User: How can a nanobody grip a helical surface where greasy leucines lie beside acidic side chains? My target is a chemotaxis phosphatase CheX-like domain-containing protein from Helicobacter.

Target sequence: MLDKIIKNAFKQAIEDTLGKTPQVLDEKILEGFLSGIDIVYNDGDKNTITFISTREFLEKFGNGLLGEEDFDELALKDLSQELANLTIGLAKVLAVTEGVRFNISTPKVYGFGEFKDSSSKSLNFALEGARCSLFIHI

Starting nanobody: EVQLVESGGGVVQPGRSLRLSCAASGFHIVLFGMHWVRQAPGKGLEWIGNINHLGSTNYNPSLKSLVTISRDDSTNTLYLQMNSLRAEDTAIYYCARSPALRSEIDYWGKGTLVTVSS

In silico complex, binder last:
Amino acid sequence: MLDKIIKNAFKQAIEDTLGKTPQVLDEKILEGFLSGIDIVYNDGDKNTITFISTREFLEKFGNGLLGEEDFDELALKDLSQELANLTIGLAKVLAVTEGVRFNISTPKVYGFGEFKDSSSKSLNFALEGARCSLFIHI
Amino acid sequence: EVQLVESGGGVVQPGRSLRLSCAASGFHIVLFGMHWVRQAPGKGLEWIGNINHLGSTNYNPSLKSLVTISRDDSTNTLYLQMNSLRAEDTAIYYCARSPALRSEIDYWGKGTLVTVSS
Repeated sequence: MLDKIIKNAFKQAIEDTLGKTPQVLDEKILEGFLSGIDIVYNDGDKNTITFISTREFLEKFGNGLLGEEDFDELALKDLSQELANLTIGLAKVLAVTEGVRFNISTPKVYGFGEFKDSSSKSLNFALEGARCSLFIHI
Repeated sequence: EVQLVESGGGVVQPGRSLRLSCAASGFHIVLFGMHWVRQAPGKGLEWIGNINHLGSTNYNPSLKSLVTISRDDSTNTLYLQMNSLRAEDTAIYYCARSPALRSEIDYWGKGTLVTVSS
């Protein structure tokens, strides 16, 4: 259920902010700009959502959101954090209609690297060929 | 199909409080910056403040003690609470939207008139 909510939130956030619909894929990526955000339920349980975005994805996201080009590494890290904020912020709103309520942490930014916890459920997207994967850790 | 519809305006006595609402449709306000702007008769636009996509508020320093901006993400509604109203607060009040990371307004509501008169 959470995976469906987050998938829909990601798609809708991209549609609302960029006017484009990302494609859903089965293939994950394990290397890119990493950000993590926690979903915390009322009983104290939590899920961590790790976002992994290629440079190309964040450049398209930033161009659509800011109208700019040529992002340096610091800007790409900021965009990775913002993608997590927008996606999970909207997921919180959509979750209410499904009877699910949670709080959201400030995203942690890990920079460019490799994600090693491949046992997590993944949601995988492409936007005009550029890739983003989300990993849901229980 | 972005729409912003303000309501709650009208004639109000000095010293009273008033809450304005802005119903948003065609987008989710949680993804954007949302602003209140007013225009008094014969004056230019005056920015009141905003609430960003993270829920943080920022206010015009001259109005900070008089107003509170909030939002209800579940009803997609922005609010402006105004206290201790004075005749100089008479204006058309506009709801407005900006992209999450920018302050440039891309959509405006039609406005709602507030008249502070005894």

Expert: It has to cover the hydrocarbon while leaving the acids water or hydrogen-bond partners. The structures here are computed and every verdict on binding is a prediction from them, so nothing is measured. Numbering is sequential along each chain, with no antibody scheme.

User: Is the variant with valine in place of the binder's Leu31 predicted to bind better?

Expert: No, it is predicted to be far worse. Leu31, in the CDR1 loop, nestles against the target's Ala13, Asp16, Leu86 and Leu90. With valine, no reliable binding pose emerges, perhaps because the shorter side chain cannot span those residues.

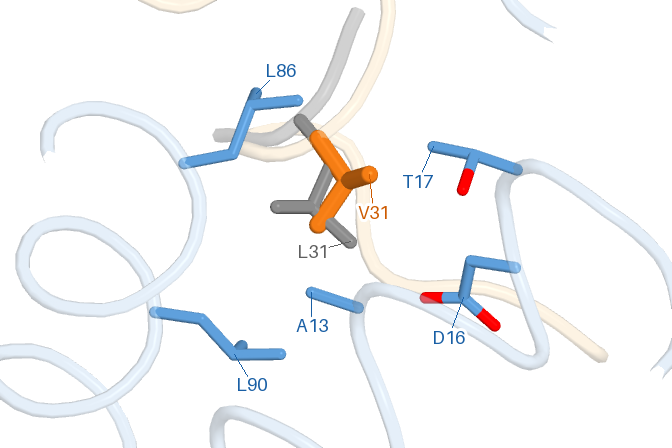
Valine in place of Leu31 near target Ala13, Asp16, Leu86 and Leu90, with the old side chain gray, the new orange and target residues blue. These views use one predicted model apiece and draw its polar contacts as dashes; the text counts only contacts that most of the models share.

User: Does phenylalanine in place of Leu31 give better predicted affinity than the baseline, our best design so far?

Expert: No, predicted affinity is much poorer, and the binder's placement is uncertain. Phenylalanine is hydrophobic too, but its broad, rigid ring may not fit leucine's space.

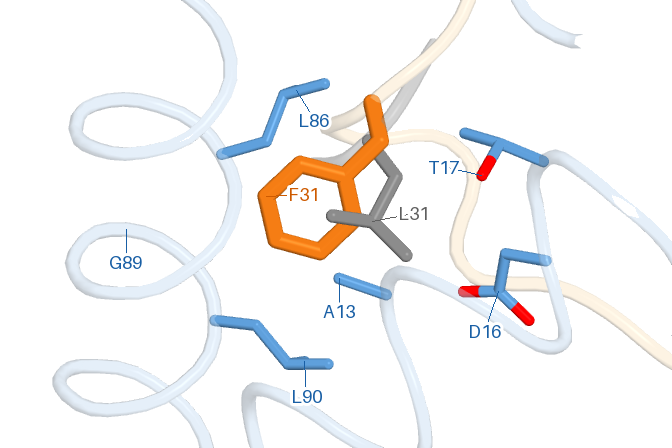
Phenylalanine in place of Leu31, near target Ala13, Asp16, Leu86 and Leu90.

User: Should arginine in place of Ser56, with serine in place of Arg102, be avoided?

Expert: No, the pair boosts predicted binding, and both enter the baseline. Position 56, in CDR2, has no lasting target contact either way. In CDR3, Arg102 rests on the target's Leu66, whereas serine only grazes Leu65 and Leu66. Removing a charge beside leucines might help, but the contacts don't explain the gain or show which replacement brings it.

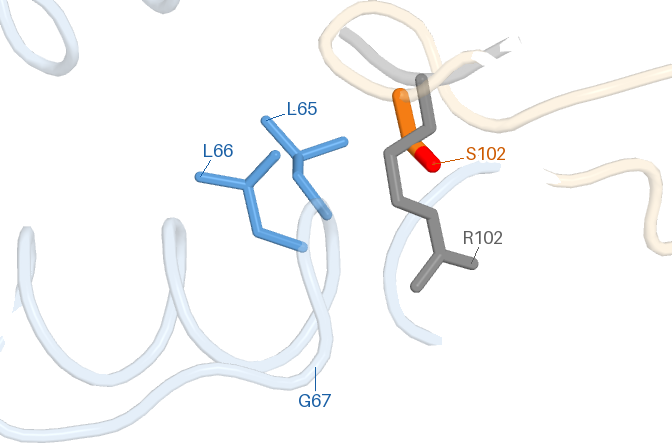
Serine in place of Arg102, near target Leu65, Leu66 and Gly67.

User: Is glutamine in place of His28 predicted to make a better binder?

Expert: No, a worse one is predicted. His28, in CDR1, lies against the target's Gln12 and Leu90 and hydrogen-bonds to Asp16 through both backbone and side chain. Glutamine keeps the backbone bond and Leu90 but loses the rest, suggesting that a flat ring suits this spot better than a flexible amide.

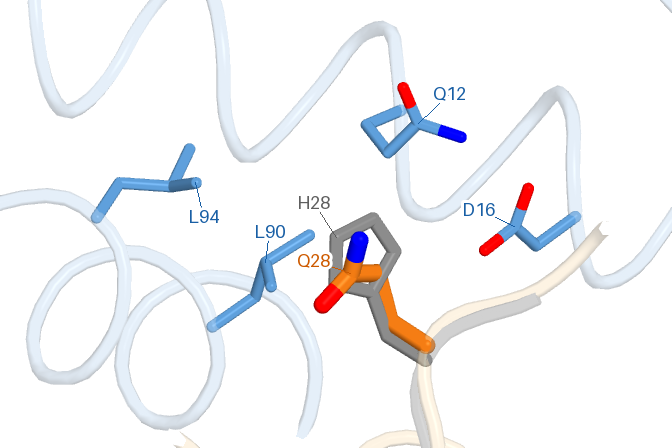
Glutamine in place of His28, near target Gln12, Asp16 and Leu90.

User: Does arginine in place of Ser102, with phenylalanine in place of Ile105, improve predicted affinity?

Expert: No, computed affinity is poorer. Where serine only brushes the target, arginine leans on Leu66 and hydrogen-bonds to the backbone of Leu65 and Leu66. Neither residue at binder position 105 engages the target consistently. The new bonds may not repay the cost of stripping water from arginine, or phenylalanine may disturb the loop.

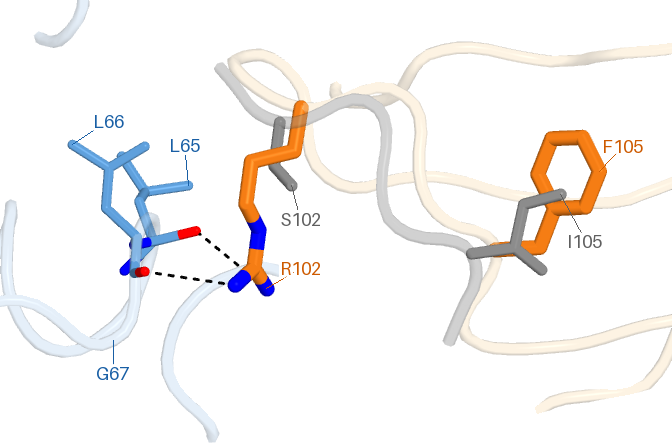
Arginine in place of Ser102 and phenylalanine in place of Ile105, with target Leu65, Leu66 and Gly67.

User: Should I avoid tyrosine in place of Phe27 together with glutamine in place of Leu31?

Expert: Yes, predicted binding drops sharply, and no dependable pose remains. Phe27 only skims the target's Asp16, while Leu31 sits on the hydrophobic patch. A polar amide there is the likelier culprit, though this step doesn't separate the two.

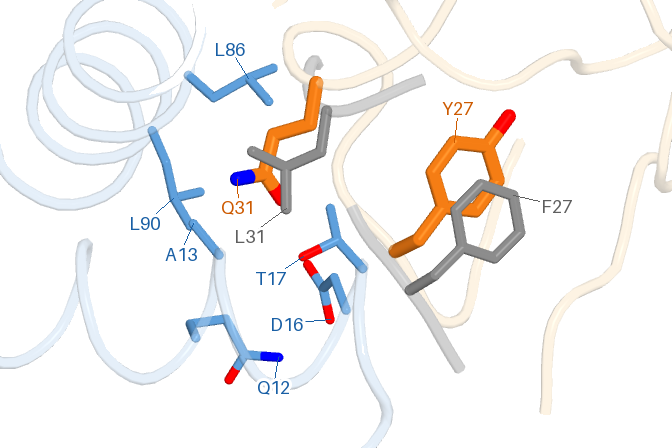
Glutamine in place of Leu31 and tyrosine in place of Phe27, with target Ala13, Asp16, Leu86 and Leu90.

User: Is a variant with methionine in place of Val30 and tryptophan in place of His53 predicted to be the better binder?

Expert: No, it is predicted to be far worse. Val30 covers the target's Leu90 and Val93, while His53, in CDR2, hydrogen-bonds to Glu82 and touches Leu86. The variant cannot be placed with confidence. Both newcomers are larger, so crowding at either position is plausible.

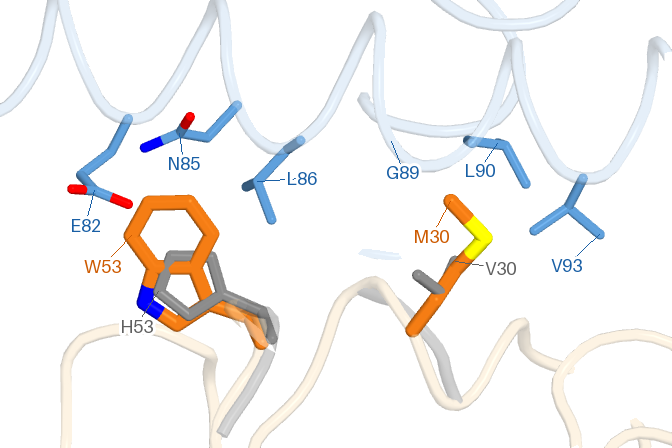
Tryptophan in place of His53 and methionine in place of Val30, overlaid on the baseline pose near target Glu82, Leu86, Leu90 and Val93.

User: Does isoleucine in place of Pro99, plus arginine in place of Leu101, give better predicted affinity?

Expert: No, modelled affinity is much poorer. In CDR3, Pro99 touches the target's Leu65, and isoleucine meets Leu66 instead. Leu101 contacts Leu65, Leu66 and Glu82; arginine keeps only Glu82, which the binder's His53 now also presses against. An opposite charge beside that acid apparently cannot offset the lost nonpolar contact, the loss of proline's rigidity, or both.

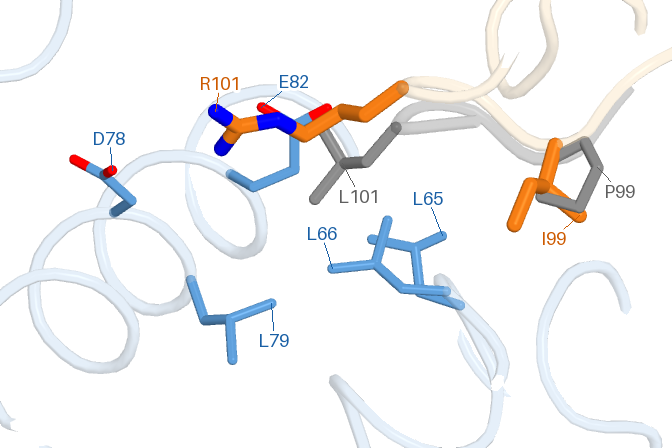
Arginine in place of Leu101 and isoleucine in place of Pro99, near target Leu65, Leu66 and Glu82.

User: Should methionine in place of Leu31 be avoided?

Expert: Yes, expected binding falls steeply. Leucine's fit against the target's Ala13, Asp16, Leu86 and Leu90 gives way to an uncertain pose. Methionine is similarly sized and nonpolar, so leucine's branched shape seems to matter.

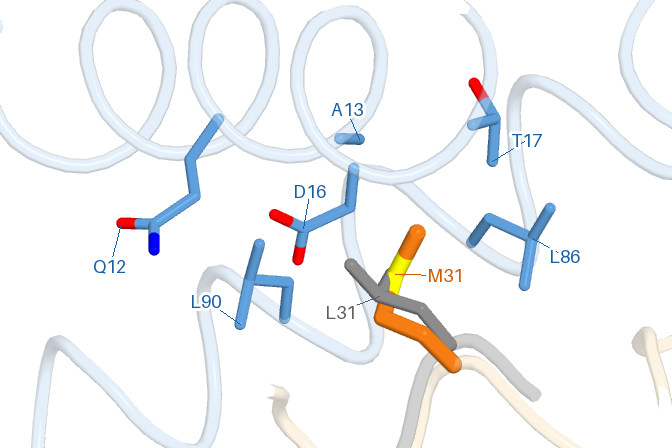
Methionine in place of Leu31, near target Ala13, Asp16, Leu86 and Leu90.

User: Is tyrosine in place of His53 predicted to make the better binder?

Expert: No, the prediction is far worse. Tyrosine keeps the hydrogen bond to the target's Glu82 and the Leu86 contact, and adds packing against Glu82. Elsewhere, though, the binder's His28 loses its side-chain bond to Asp16, its Phe32 leaves Thr17, and its framework Asp73 leaves Val93. The longer side chain may shift the whole binder, preserving local contacts at the expense of distant ones.

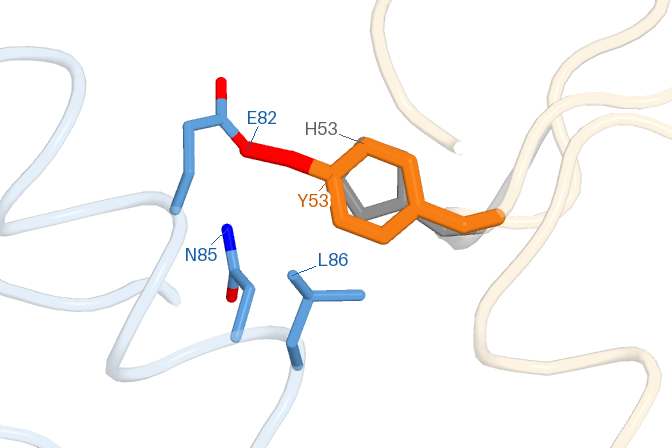
Tyrosine in place of His53, near target Glu82, Asn85 and Leu86.

User: Does serine in place of His28, with histidine in place of Val30, raise predicted affinity?

Expert: No, predicted affinity is much lower, with no trustworthy pose. Serine is probably too small to cover the target's Gln12 and Leu90 as His28 does, and histidine brings a polar ring to where Val30 meets Leu90 and Val93. Either could be responsible.

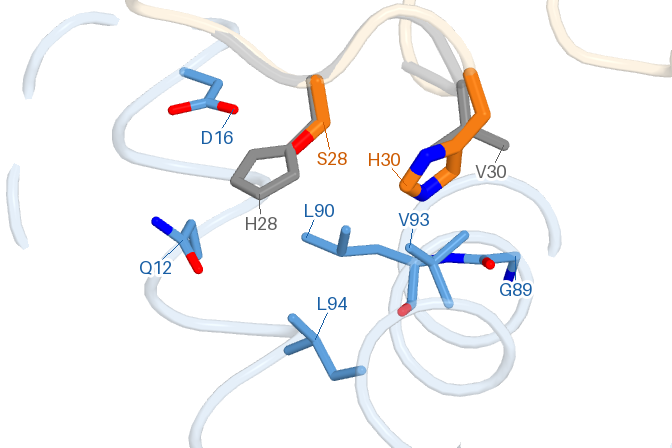
Serine in place of His28 and histidine in place of Val30, overlaid on the baseline pose near target Gln12, Asp16, Leu90 and Val93.

User: Should tyrosine in place of His28 be avoided?

Expert: No, it strengthens predicted binding and joins the baseline. Tyrosine retains contact with the target's Gln12 and Leu90, keeps the backbone bond to Asp16, and newly reaches Leu94. Wider hydrophobic coverage appears to outweigh losing histidine's side-chain bond to Asp16.

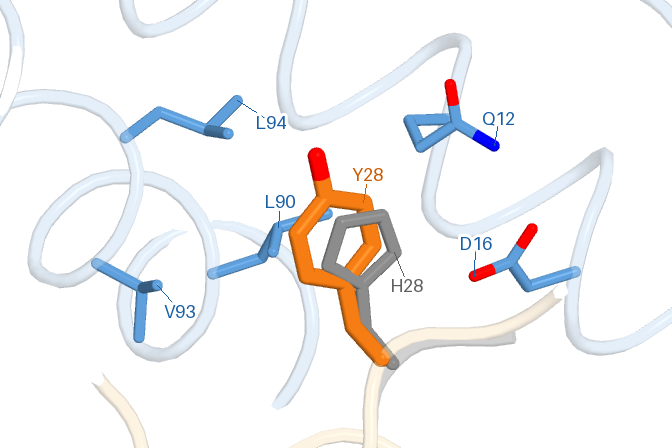
Tyrosine in place of His28, near target Gln12, Asp16, Leu90 and Leu94.

User: Is the variant with valine in place of Tyr28 and isoleucine in place of Leu101 predicted to bind better?

Expert: No, it is predicted to be far worse, and its position on the target is unresolved. Valine probably lacks tyrosine's reach across the target's Gln12, Leu90 and Leu94. Isoleucine branches nearer the backbone than leucine and may fit differently against Leu65, Leu66 and Glu82. Their effects can't be separated here.

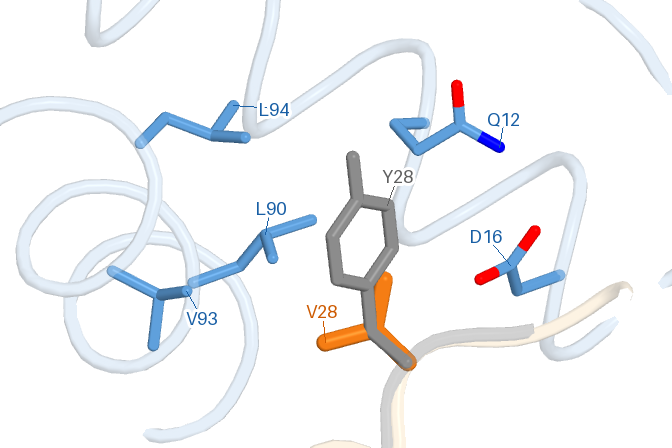
Valine in place of Tyr28, overlaid on the baseline pose near target Gln12, Asp16, Leu90 and Leu94.

User: Does histidine in place of Tyr28, with asparagine in place of His53, beat the baseline's predicted affinity?

Expert: No, computed affinity is poorer. Histidine regains its side-chain bond to the target's Asp16 but gives up Leu94. Asparagine preserves the Glu82 bond and Leu86 contact, while the binder's Leu101 leaves Leu65 and Leu66. Undoing the tyrosine gain could account for the decline, so asparagine's own effect is unclear.

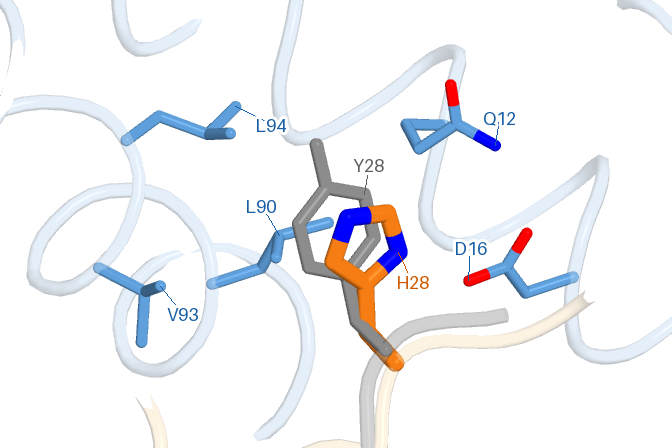
Histidine in place of Tyr28, near target Gln12, Asp16, Leu90 and Leu94.

User: Should I avoid proline in place of Ala100?

Expert: No, predicted binding improves, and proline enters the baseline. This CDR3 alanine touches only the target's Leu86; proline adds Thr17 and Leu65, although the binder's Leu101 loses Leu65 and Leu66. The ring plausibly fills more of the nonpolar surface and may also stiffen the loop.

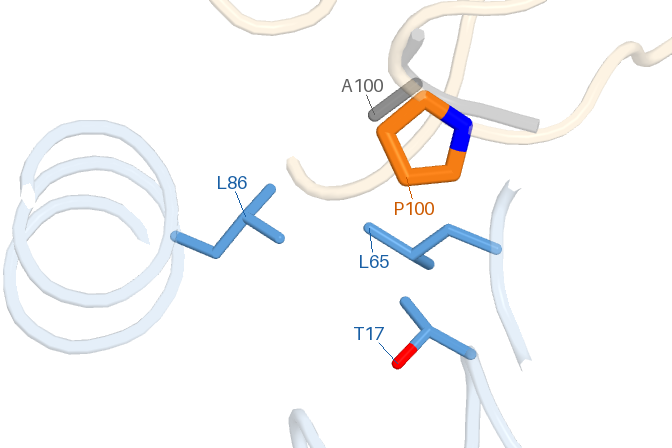
Proline in place of Ala100, near target Thr17, Leu65 and Leu86.

User: On this baseline, is valine in place of Leu31 predicted to make a better binder?

Expert: No, it is again predicted to be far worse. This time there is a pose to read: valine holds the target's Leu86 and Leu90 but misses Ala13 and Asp16. That supports the idea that leucine's length lets it bridge the two helices.

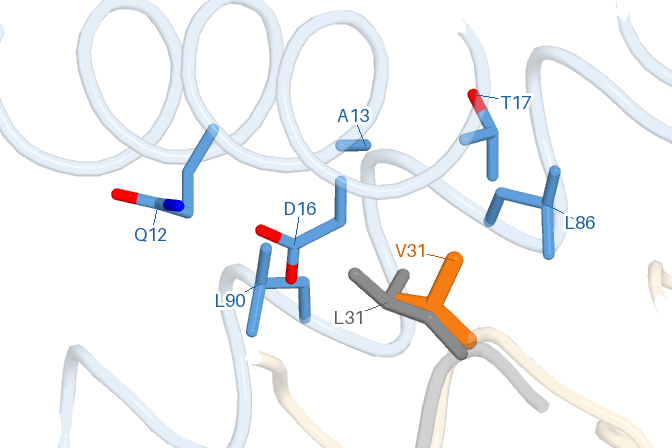
Valine in place of Leu31, near target Ala13, Asp16, Leu86 and Leu90.

User: Does aspartate in place of Phe32 give better predicted affinity?

Expert: No, expected affinity is much poorer. Phe32, in CDR1, lies against the target's Asp16 and Thr17, and the variant finds no convincing pose. Aspartate removes the ring and probably brings a repelling negative charge close to Asp16.

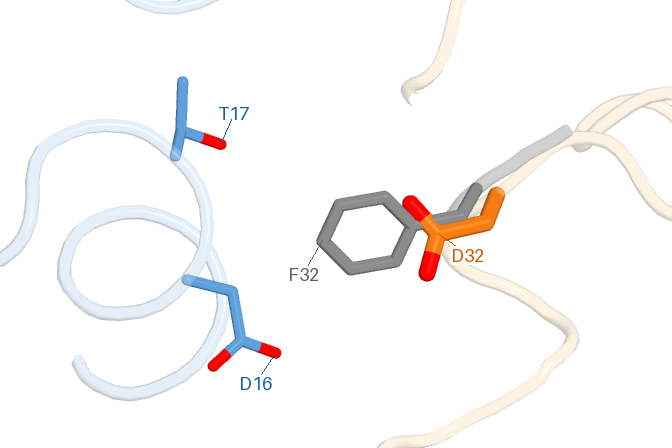
Aspartate in place of Phe32, near target Asp16 and Thr17.

User: Which design comes out best overall?

Expert: The one with tyrosine in place of His28, arginine in place of Ser56, proline in place of Ala100 and serine in place of Arg102. It is predicted to bind far better than the start, with a confidently modelled interface.

Final sequence: EVQLVESGGGVVQPGRSLRLSCAASGFYIVLFGMHWVRQAPGKGLEWIGNINHLGRTNYNPSLKSLVTISRDDSTNTLYLQMNSLRAEDTAIYYCARSPPLSSEIDYWGKGTLVTVSS

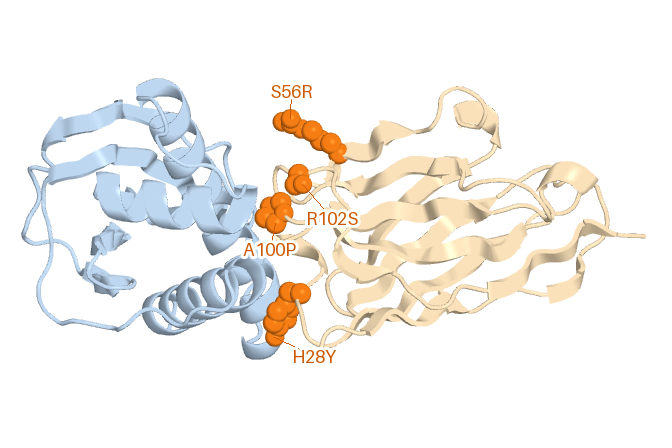
The final complex, with the target pale blue, the binder pale orange and side chains that differ from the start as orange spheres.

User: What does this target want from a binder?

Expert: The predictions favor closely fitted hydrophobic side chains in CDR1. The binder's Leu31 bridges the target's Ala13 and Asp16 to Leu86 and Leu90, and valine, phenylalanine and methionine each fare far worse there. Around it, they favor tyrosine at 28, reaching the target's Leu94 while its backbone bonds to Asp16, and retaining compact Val30 on Leu90 and Val93 and aromatic Phe32 on Asp16 and Thr17.

In CDR2, they favor a modestly sized hydrogen-bond partner for the target's Glu82, such as His53. In CDR3, they favor Pro100 against the target's Thr17, Leu65 and Leu86, with Leu101 retained beside Glu82. The binder's Arg56 and Ser102 are supported only as a pair.

They argue against reshaping binder position 31, putting an acid at 32 or a large aromatic at 53, and trading the ring at 28 for glutamine. Less certainly, since these come from paired replacements, they disfavor small residues at 28, larger ones at 30 and arginine at 101.